# Swapping side chains on a minibinder for a plant leucine-rich repeat protein

Our target was the leucine-rich repeat-containing N-terminal plant-type domain-containing protein from Pentapetalae.

Target sequence: MGFSASLLLFPLLFFLLNPTWVHGNAELRALIDMKASLDPEGHHLRSWTINSNPCGGSFEGVACNEKGQVANISLQGKGLPGKLSPAIAELKHLTGLYLHYNSLNGEIPREVANLTKLSDLYLNVNHLSGEIPPEIGRMESLQGTMIQQLAQVSH

Starting minibinder sequence: MVKIVLNIEDNKVIVTVETPKLKYFVVINRGKKKIKKESKEKIKEIMEKLEEAAESGDYEEIFRLLFELIETARE

Every structure and binding effect here was computed, and each would need confirming by experiment.

## V26Y/V27S

We began on the binder's third strand with V26Y/V27S. V26 rested against target M146, while V27 touched target T145 and shared a backbone hydrogen bond with it.

The predicted effect on binding was detrimental, so the starting design remained the parent, the design on which new swaps were made. The variant could not be placed reliably on the target. Tyrosine may have been too bulky, or serine too small and polar, but the pair did not separate those possibilities.

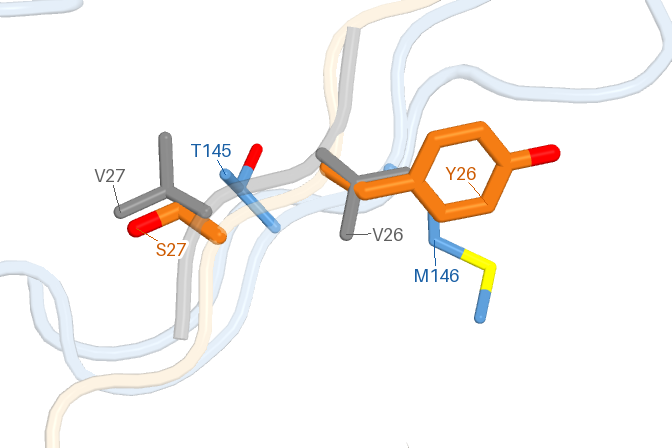
V26Y/V27S beside target T145 and M146, with old side chains in gray, new ones in orange and target residues in blue. The close-ups each come from a single predicted structure, whose polar contacts are dashed; some don't hold up in repeat predictions, and the text doesn't count them.

## K12R

Next came K12R on the second strand, where the lysine hydrogen-bonded to the backbone of target G137.

Once the swap was made, the modelled interaction stayed about as strong as the parent's, and lysine was retained. Arginine made the same bond, as another long, positive donor might. Elsewhere, binder F25 lost contact with target T145 and binder R74 lost its hydrogen bond to target Y122, at no evident cost.

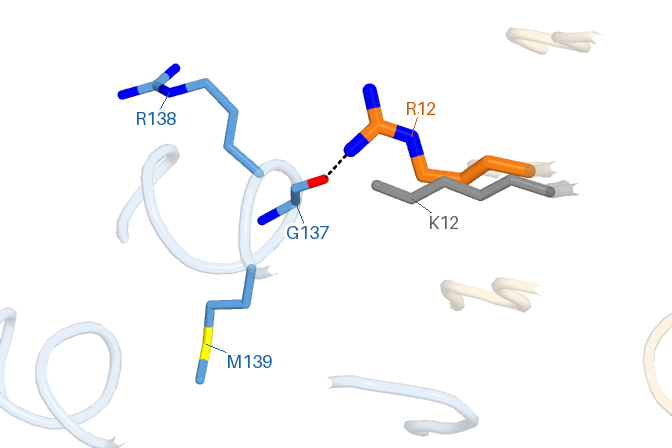
K12R with target G137, R138 and M139.

## F25L

F25L changed the middle of the third strand. The phenylalanine lay against target I132, G137, T145 and I147, and its backbone paired with I147.

Benchmarked against the parent, this variant ranked about equally for predicted binding and was not adopted. Leucine kept the backbone bond and the packing against I132 and I147, although binder K23 lost its bond to target G130. Apparently an aromatic ring was not essential on this hydrophobic patch.

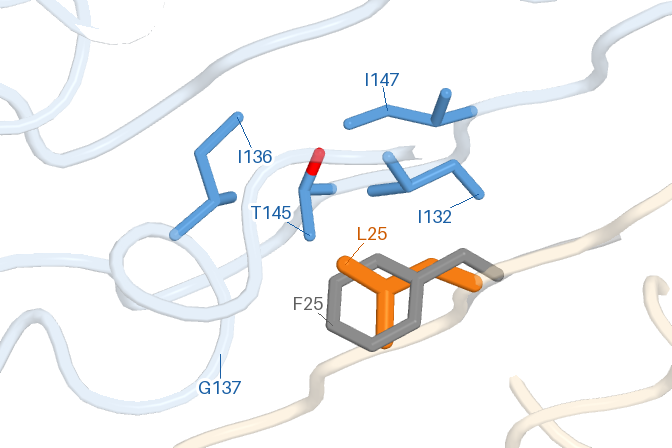
F25L among target I132, I136, G137, T145 and I147.

## K12R/K23H

K12R/K23H replaced two lysines. K12 bonded to the backbone of target G137. K23 bonded to the backbone of target G130, paired its own backbone with Q149, and lay along Q149 and A151.

The computed effect on binding was neutral, leaving the parent in place. R12 still reached G137. H23 kept the Q149 pairing and the A151 contact but gave up the rest, suggesting that the G130 bond was dispensable in this setting.

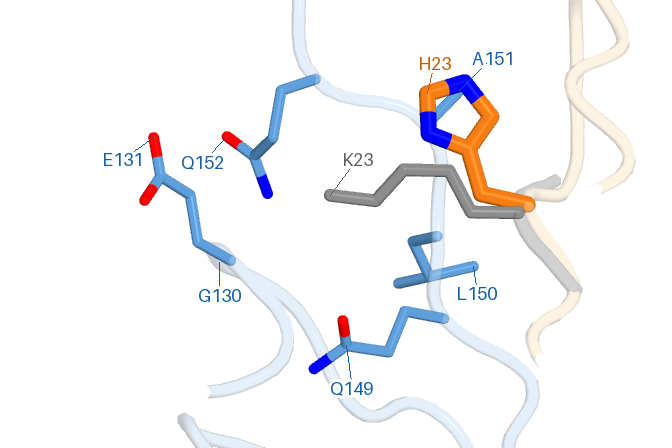
K23H near target G130, Q149 and A151.

## E41K

E41K reversed a charge on the binder's first helix, where the glutamate had no lasting contact with the target.

With this swap made, the predicted interaction was preserved, and the parent stayed. Lysine found no steady partner either, so the position was probably too remote for its charge to matter.

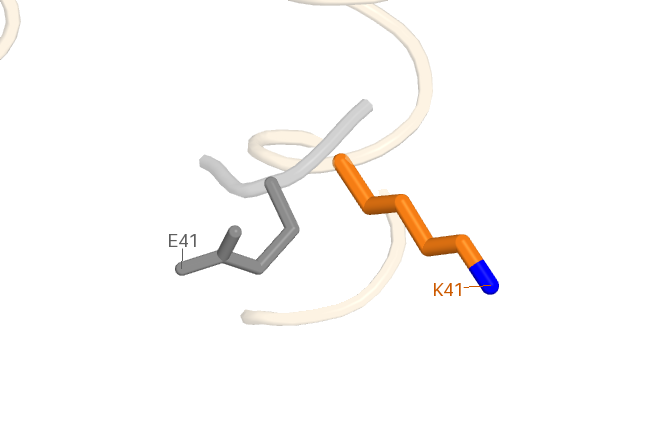
E41K, with no target residue near enough to be drawn.

## N29R

N29R took us back to the third strand. The asparagine leaned on target Q143, and their backbones were hydrogen-bonded.

Compared with the parent, the variant ranked about level for computed binding and was not kept. Yet arginine held the Q143 backbone bond, bonded to the backbones of target G137, M139 and L142, touched E140 and L142, and formed a salt bridge with E140. Binder R74 lost its bond to target Y122. Perhaps the cost of immobilizing a flexible side chain and stripping away its water offset the new contacts.

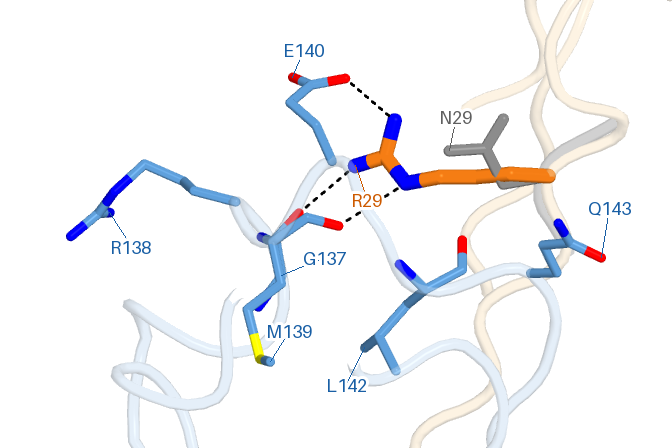
N29R with target G137, M139, E140, L142 and Q143.

## L22S

L22S put a small polar residue in place of a leucine that sat against target Q148 and L150.

Its effect on predicted binding was neutral, and we stayed with leucine. Serine left L150 but touched Q148 and hydrogen-bonded to it, which may have compensated. Binder L66 also met target M146, while the binder's K23, F25 and R74 lost their links to target G130, T145 and Y122, respectively.

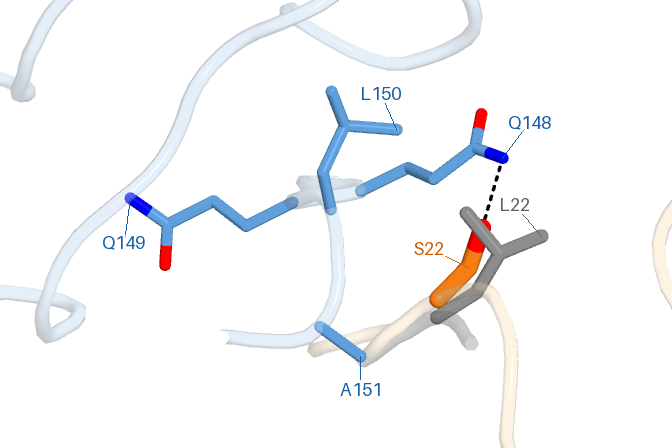
L22S alongside target Q148 through A151.

## F25Y/N29D

F25Y/N29D added a hydroxyl to the ring that covered target I132, G137, T145 and I147, and put a negative charge at the position paired with target Q143.

Once both swaps were made, the modelled interaction was undermined, and neither was kept. No dependable bound structure emerged. Burying a hydroxyl can be costly, and aspartate might have repelled target E140, but both ideas remained conjecture.

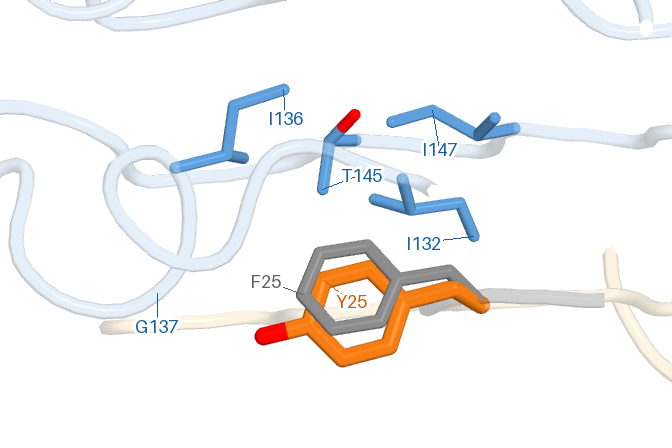
F25Y among target I132, I136, G137, T145 and I147.

## L22Q/I28M

L22Q/I28M replaced the leucine lying on target Q148 and L150, together with an isoleucine that only grazed target Q143.

Set against the parent, the variant ranked about the same for predicted binding and was put aside. Like serine, Q22 touched Q148 and hydrogen-bonded to it, perhaps making up for leaving L150. M28 remained peripheral. Binder F63 gained contact with target N124, and binder R74 lost its bond to target Y122.

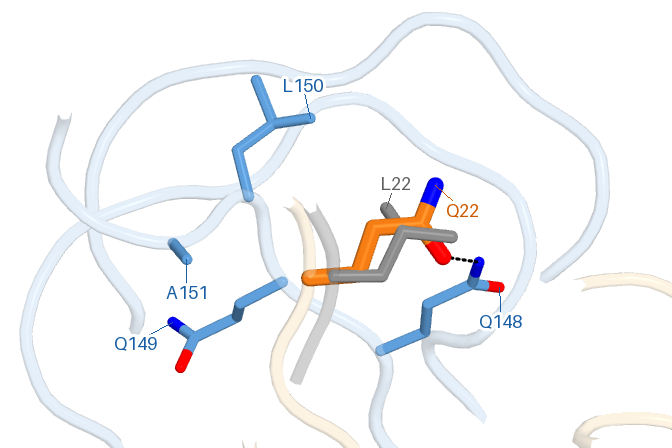
L22Q alongside target Q148 through A151.

## V27I/F67W

V27I/F67W enlarged two hydrophobic residues. V27 met target T145 through both packing and backbone pairing, and F67, on the second helix, touched target M146.

The computed effect on binding was favorable, and this variant became the parent. I27 kept valine's contacts, while W67 spanned target Y122 as well as M146. The broader ring may have covered that surface better, though isoleucine could also have contributed, since neither swap was tested alone.

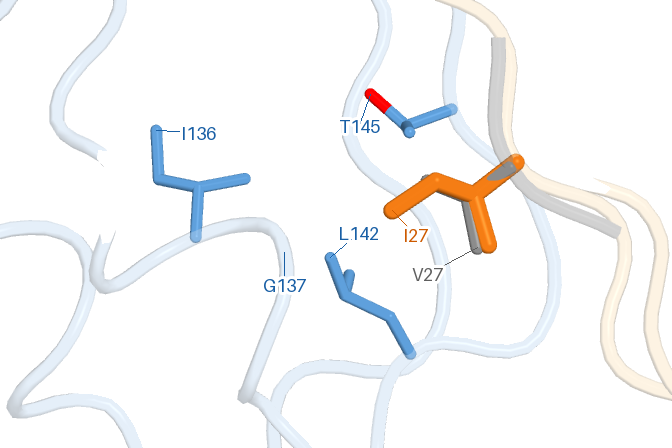
V27I with target I136, G137, L142 and T145.

## L22A/L66I

On that parent came L22A/L66I. L22 lay against target Q148 and L150, while L66 only brushed target M146.

With these swaps in place, the predicted interaction was weakened, and both were dropped. I66 settled against M146, but A22 hardly reached the target. Binder K23 lost its G130 bond and A151 contact, and binder V26 came away from M146. Unlike serine or glutamine, alanine offered no side-chain hydrogen bond in return for the lost packing. That was one plausible cause; I66 disturbing the fit around M146 was another.

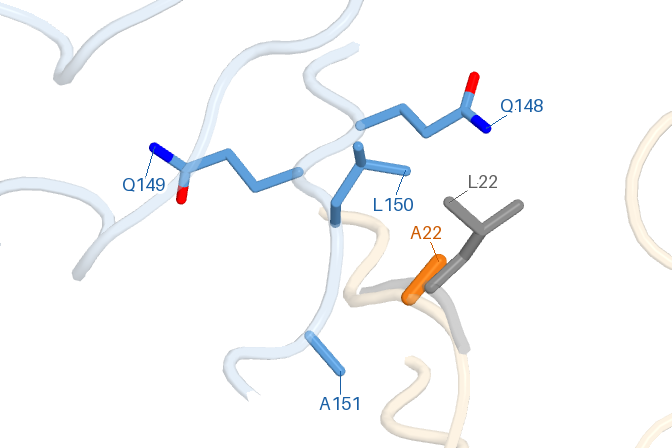
L22A alongside target Q148 through A151.

## F25L on the V27I/F67W parent

F25L then returned in a different background, where the phenylalanine touched target I132, T145 and I147 and paired with the I147 backbone.

Benchmarked against this parent, the variant ranked higher for predicted binding and was carried forward. Leucine kept the I132 and I147 contacts and the backbone bond, while binder N29 stopped leaning on target Q143. Those contacts did not explain the gain. Since the same swap had earlier been neutral, leucine may have fitted better beside the enlarged I27, its neighbor on that face of the binder's strand.

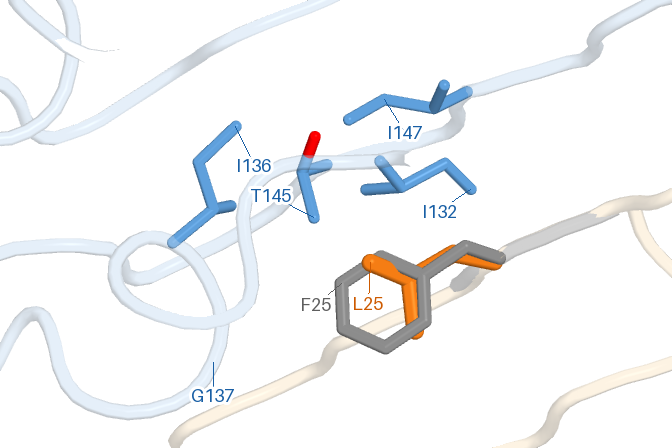
F25L with target I132, I136, G137, T145 and I147.

## K23N/N29Y

K23N/N29Y altered both ends of the third strand. K23 bonded to the backbones of target G130 and Q149, and N29 paired with target Q143.

The effect on modelled binding was strongly detrimental, so the parent stood. N23 kept the Q149 pairing and touched target A151, but lost G130. Y29 lost its backbone bond and merely skimmed target E140, L142 and Q143. Earlier variants had shed the G130 bond harmlessly, so fraying at position 29 seemed the likelier cause, although the pair could not prove it.

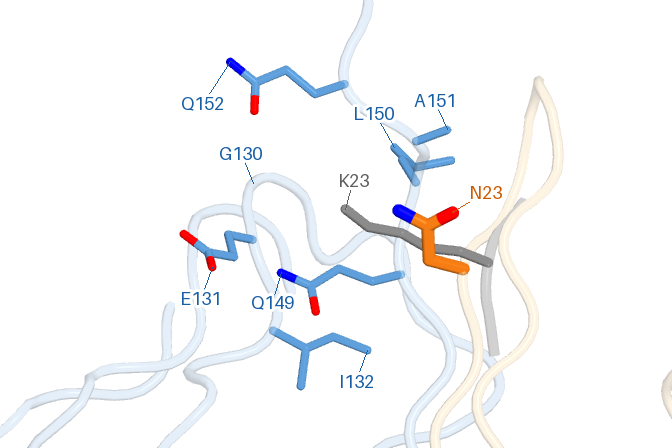
K23N near target G130, I132, Q149 and A151.

## L25I

L25I simply moved a methyl branch. The leucine rested on target I132 and I147, with a backbone bond to I147.

Once this swap was made, the computed interaction was severely undermined, and leucine stayed. Isoleucine kept the same partners, and binder I70 even gained contact with target M146, so the contacts offered no explanation. Leucine and phenylalanine both branch farther from the backbone than isoleucine does, and the site may have needed that shape.

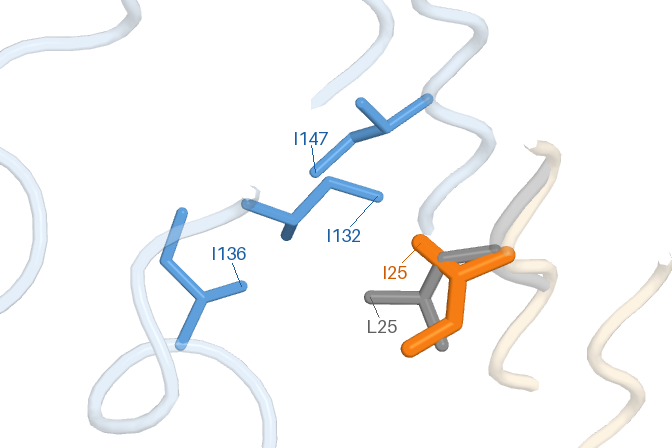
L25I beside target I132, I136 and I147.

## Y24W/F63Q

Y24W/F63Q changed two aromatic residues. On the strand, Y24 touched target Q148; on the second helix, F63 touched target V125 and M146.

Compared with the parent, the variant ranked far higher for predicted binding and took its place. W24 reached both M146 and Q148, while Q63 lay against target N124 and V125. Binder L66 closed on M146, and binder W67 gained contact with target H100 and a hydrogen bond to target Y101. Binder L25 lost its packing against target I147, and binder R74 its bond to Y122.

Tryptophan may have taken over covering M146 while glutamine let the helix settle against a partly polar surface. The credit, however, belonged to the pair.

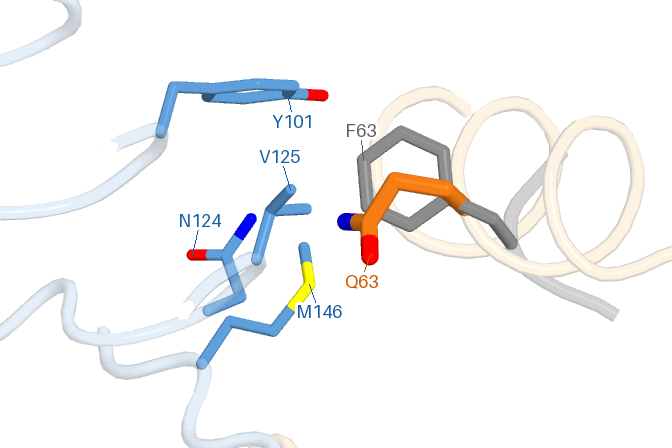
F63Q with target Y101, N124, V125 and M146.

## K12M

K12M removed the charge from a lysine that by now only brushed target G137.

The predicted effect on binding was neutral, and the parent was unchanged. Methionine made no persistent contact, supporting the idea that this position contributed little.

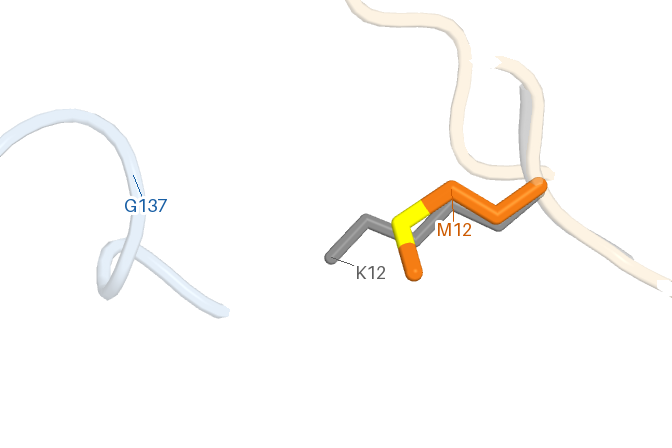
K12M near target G137.

## K21R

K21R fell in the loop before the third strand, where the lysine's backbone bonded to that of target A151.

After the swap, the modelled interaction was much as in the parent, so lysine remained. Arginine made the same bond, presumably because it depended on the main chain alone.

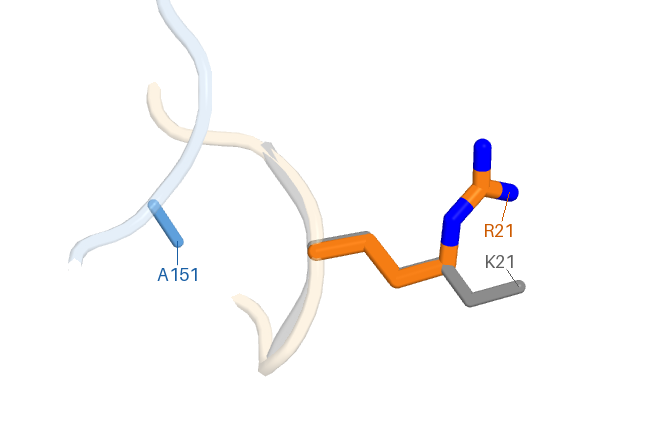
K21R beside target A151.

## V26Y

V26Y now appeared on its own, replacing the valine that rested on target M146.

Set against the parent, this variant ranked far lower for computed binding and was discarded. Tyrosine made only glancing contact with target T145 and M146, and binder W24 lost M146 too. A new hydrogen bond from W24 to target Q148 did not make up for it, nor did packing of binder L25 on target I147 and binder I70 on target Y122. The large ring probably disrupted the fit around M146, consistent with the V26Y/V27S result.

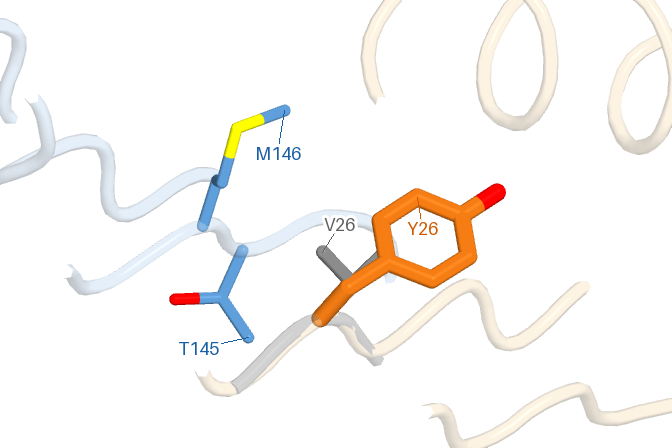
V26Y beside target T145 and M146.

## N29L

N29L put a similarly sized hydrophobic residue in place of the asparagine whose backbone paired with target Q143.

Its predicted effect on binding was strongly detrimental, and asparagine stayed. Leucine kept the pairing and touched target L142, and binder R74 regained its bond to target Y122, so the contacts left the loss unexplained. Because arginine had been tolerated, this site near target E140 may have preferred a polar hydrogen-bond donor.

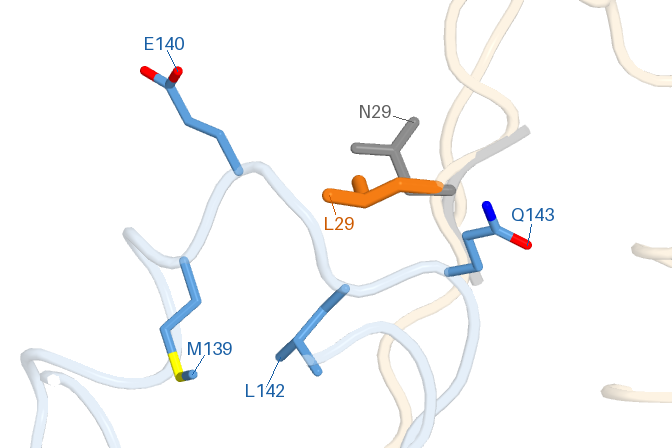
N29L with target M139, E140, L142 and Q143.

## The design with Y24W/L25/V27I/F63Q/F67W

The best design carried Y24W/F25L/V27I/F63Q/F67W. It ranked far above the start for predicted binding, and its interface was modelled with confidence.

Final sequence: MVKIVLNIEDNKVIVTVETPKLKWLVIINRGKKKIKKESKEKIKEIMEKLEEAAESGDYEEIQRLLWELIETARE

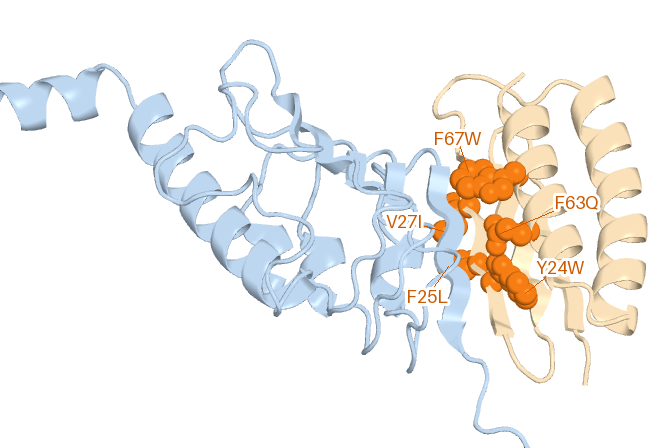
The whole final complex, with the target in pale blue, the binder in pale orange and side chains that differ from the start as orange spheres.

So what did this target want? The predictions favored a binder strand running along its own, with binder positions 21, 23, 25, 27 and 29 making backbone bonds to target A151, Q149, I147, T145 and Q143. On one face, they favored leucine at 25 against target I132, in company with isoleucine at 27.

On the other face, they favored a hydrophobic enclosure for target M146, built from binder W24, a compact V26, L66, W67 and I70. Binder W67 also reached target H100, Y101 and Y122. At the polar margins, binder Q63 lay against target N124 and V125, and binder R74 formed a salt bridge with target D120. The evidence for W24 with Q63, and for I27 with W67, came only in pairs.

Binder positions 12, 21 and 41 tolerated the swaps tried, position 22 accepted leucine or a polar residue bonding to target Q148, and position 29 accepted asparagine or arginine. The predictions argued most clearly against isoleucine at 25, tyrosine at 26 and leucine at 29, even though each of those variants gained new contacts.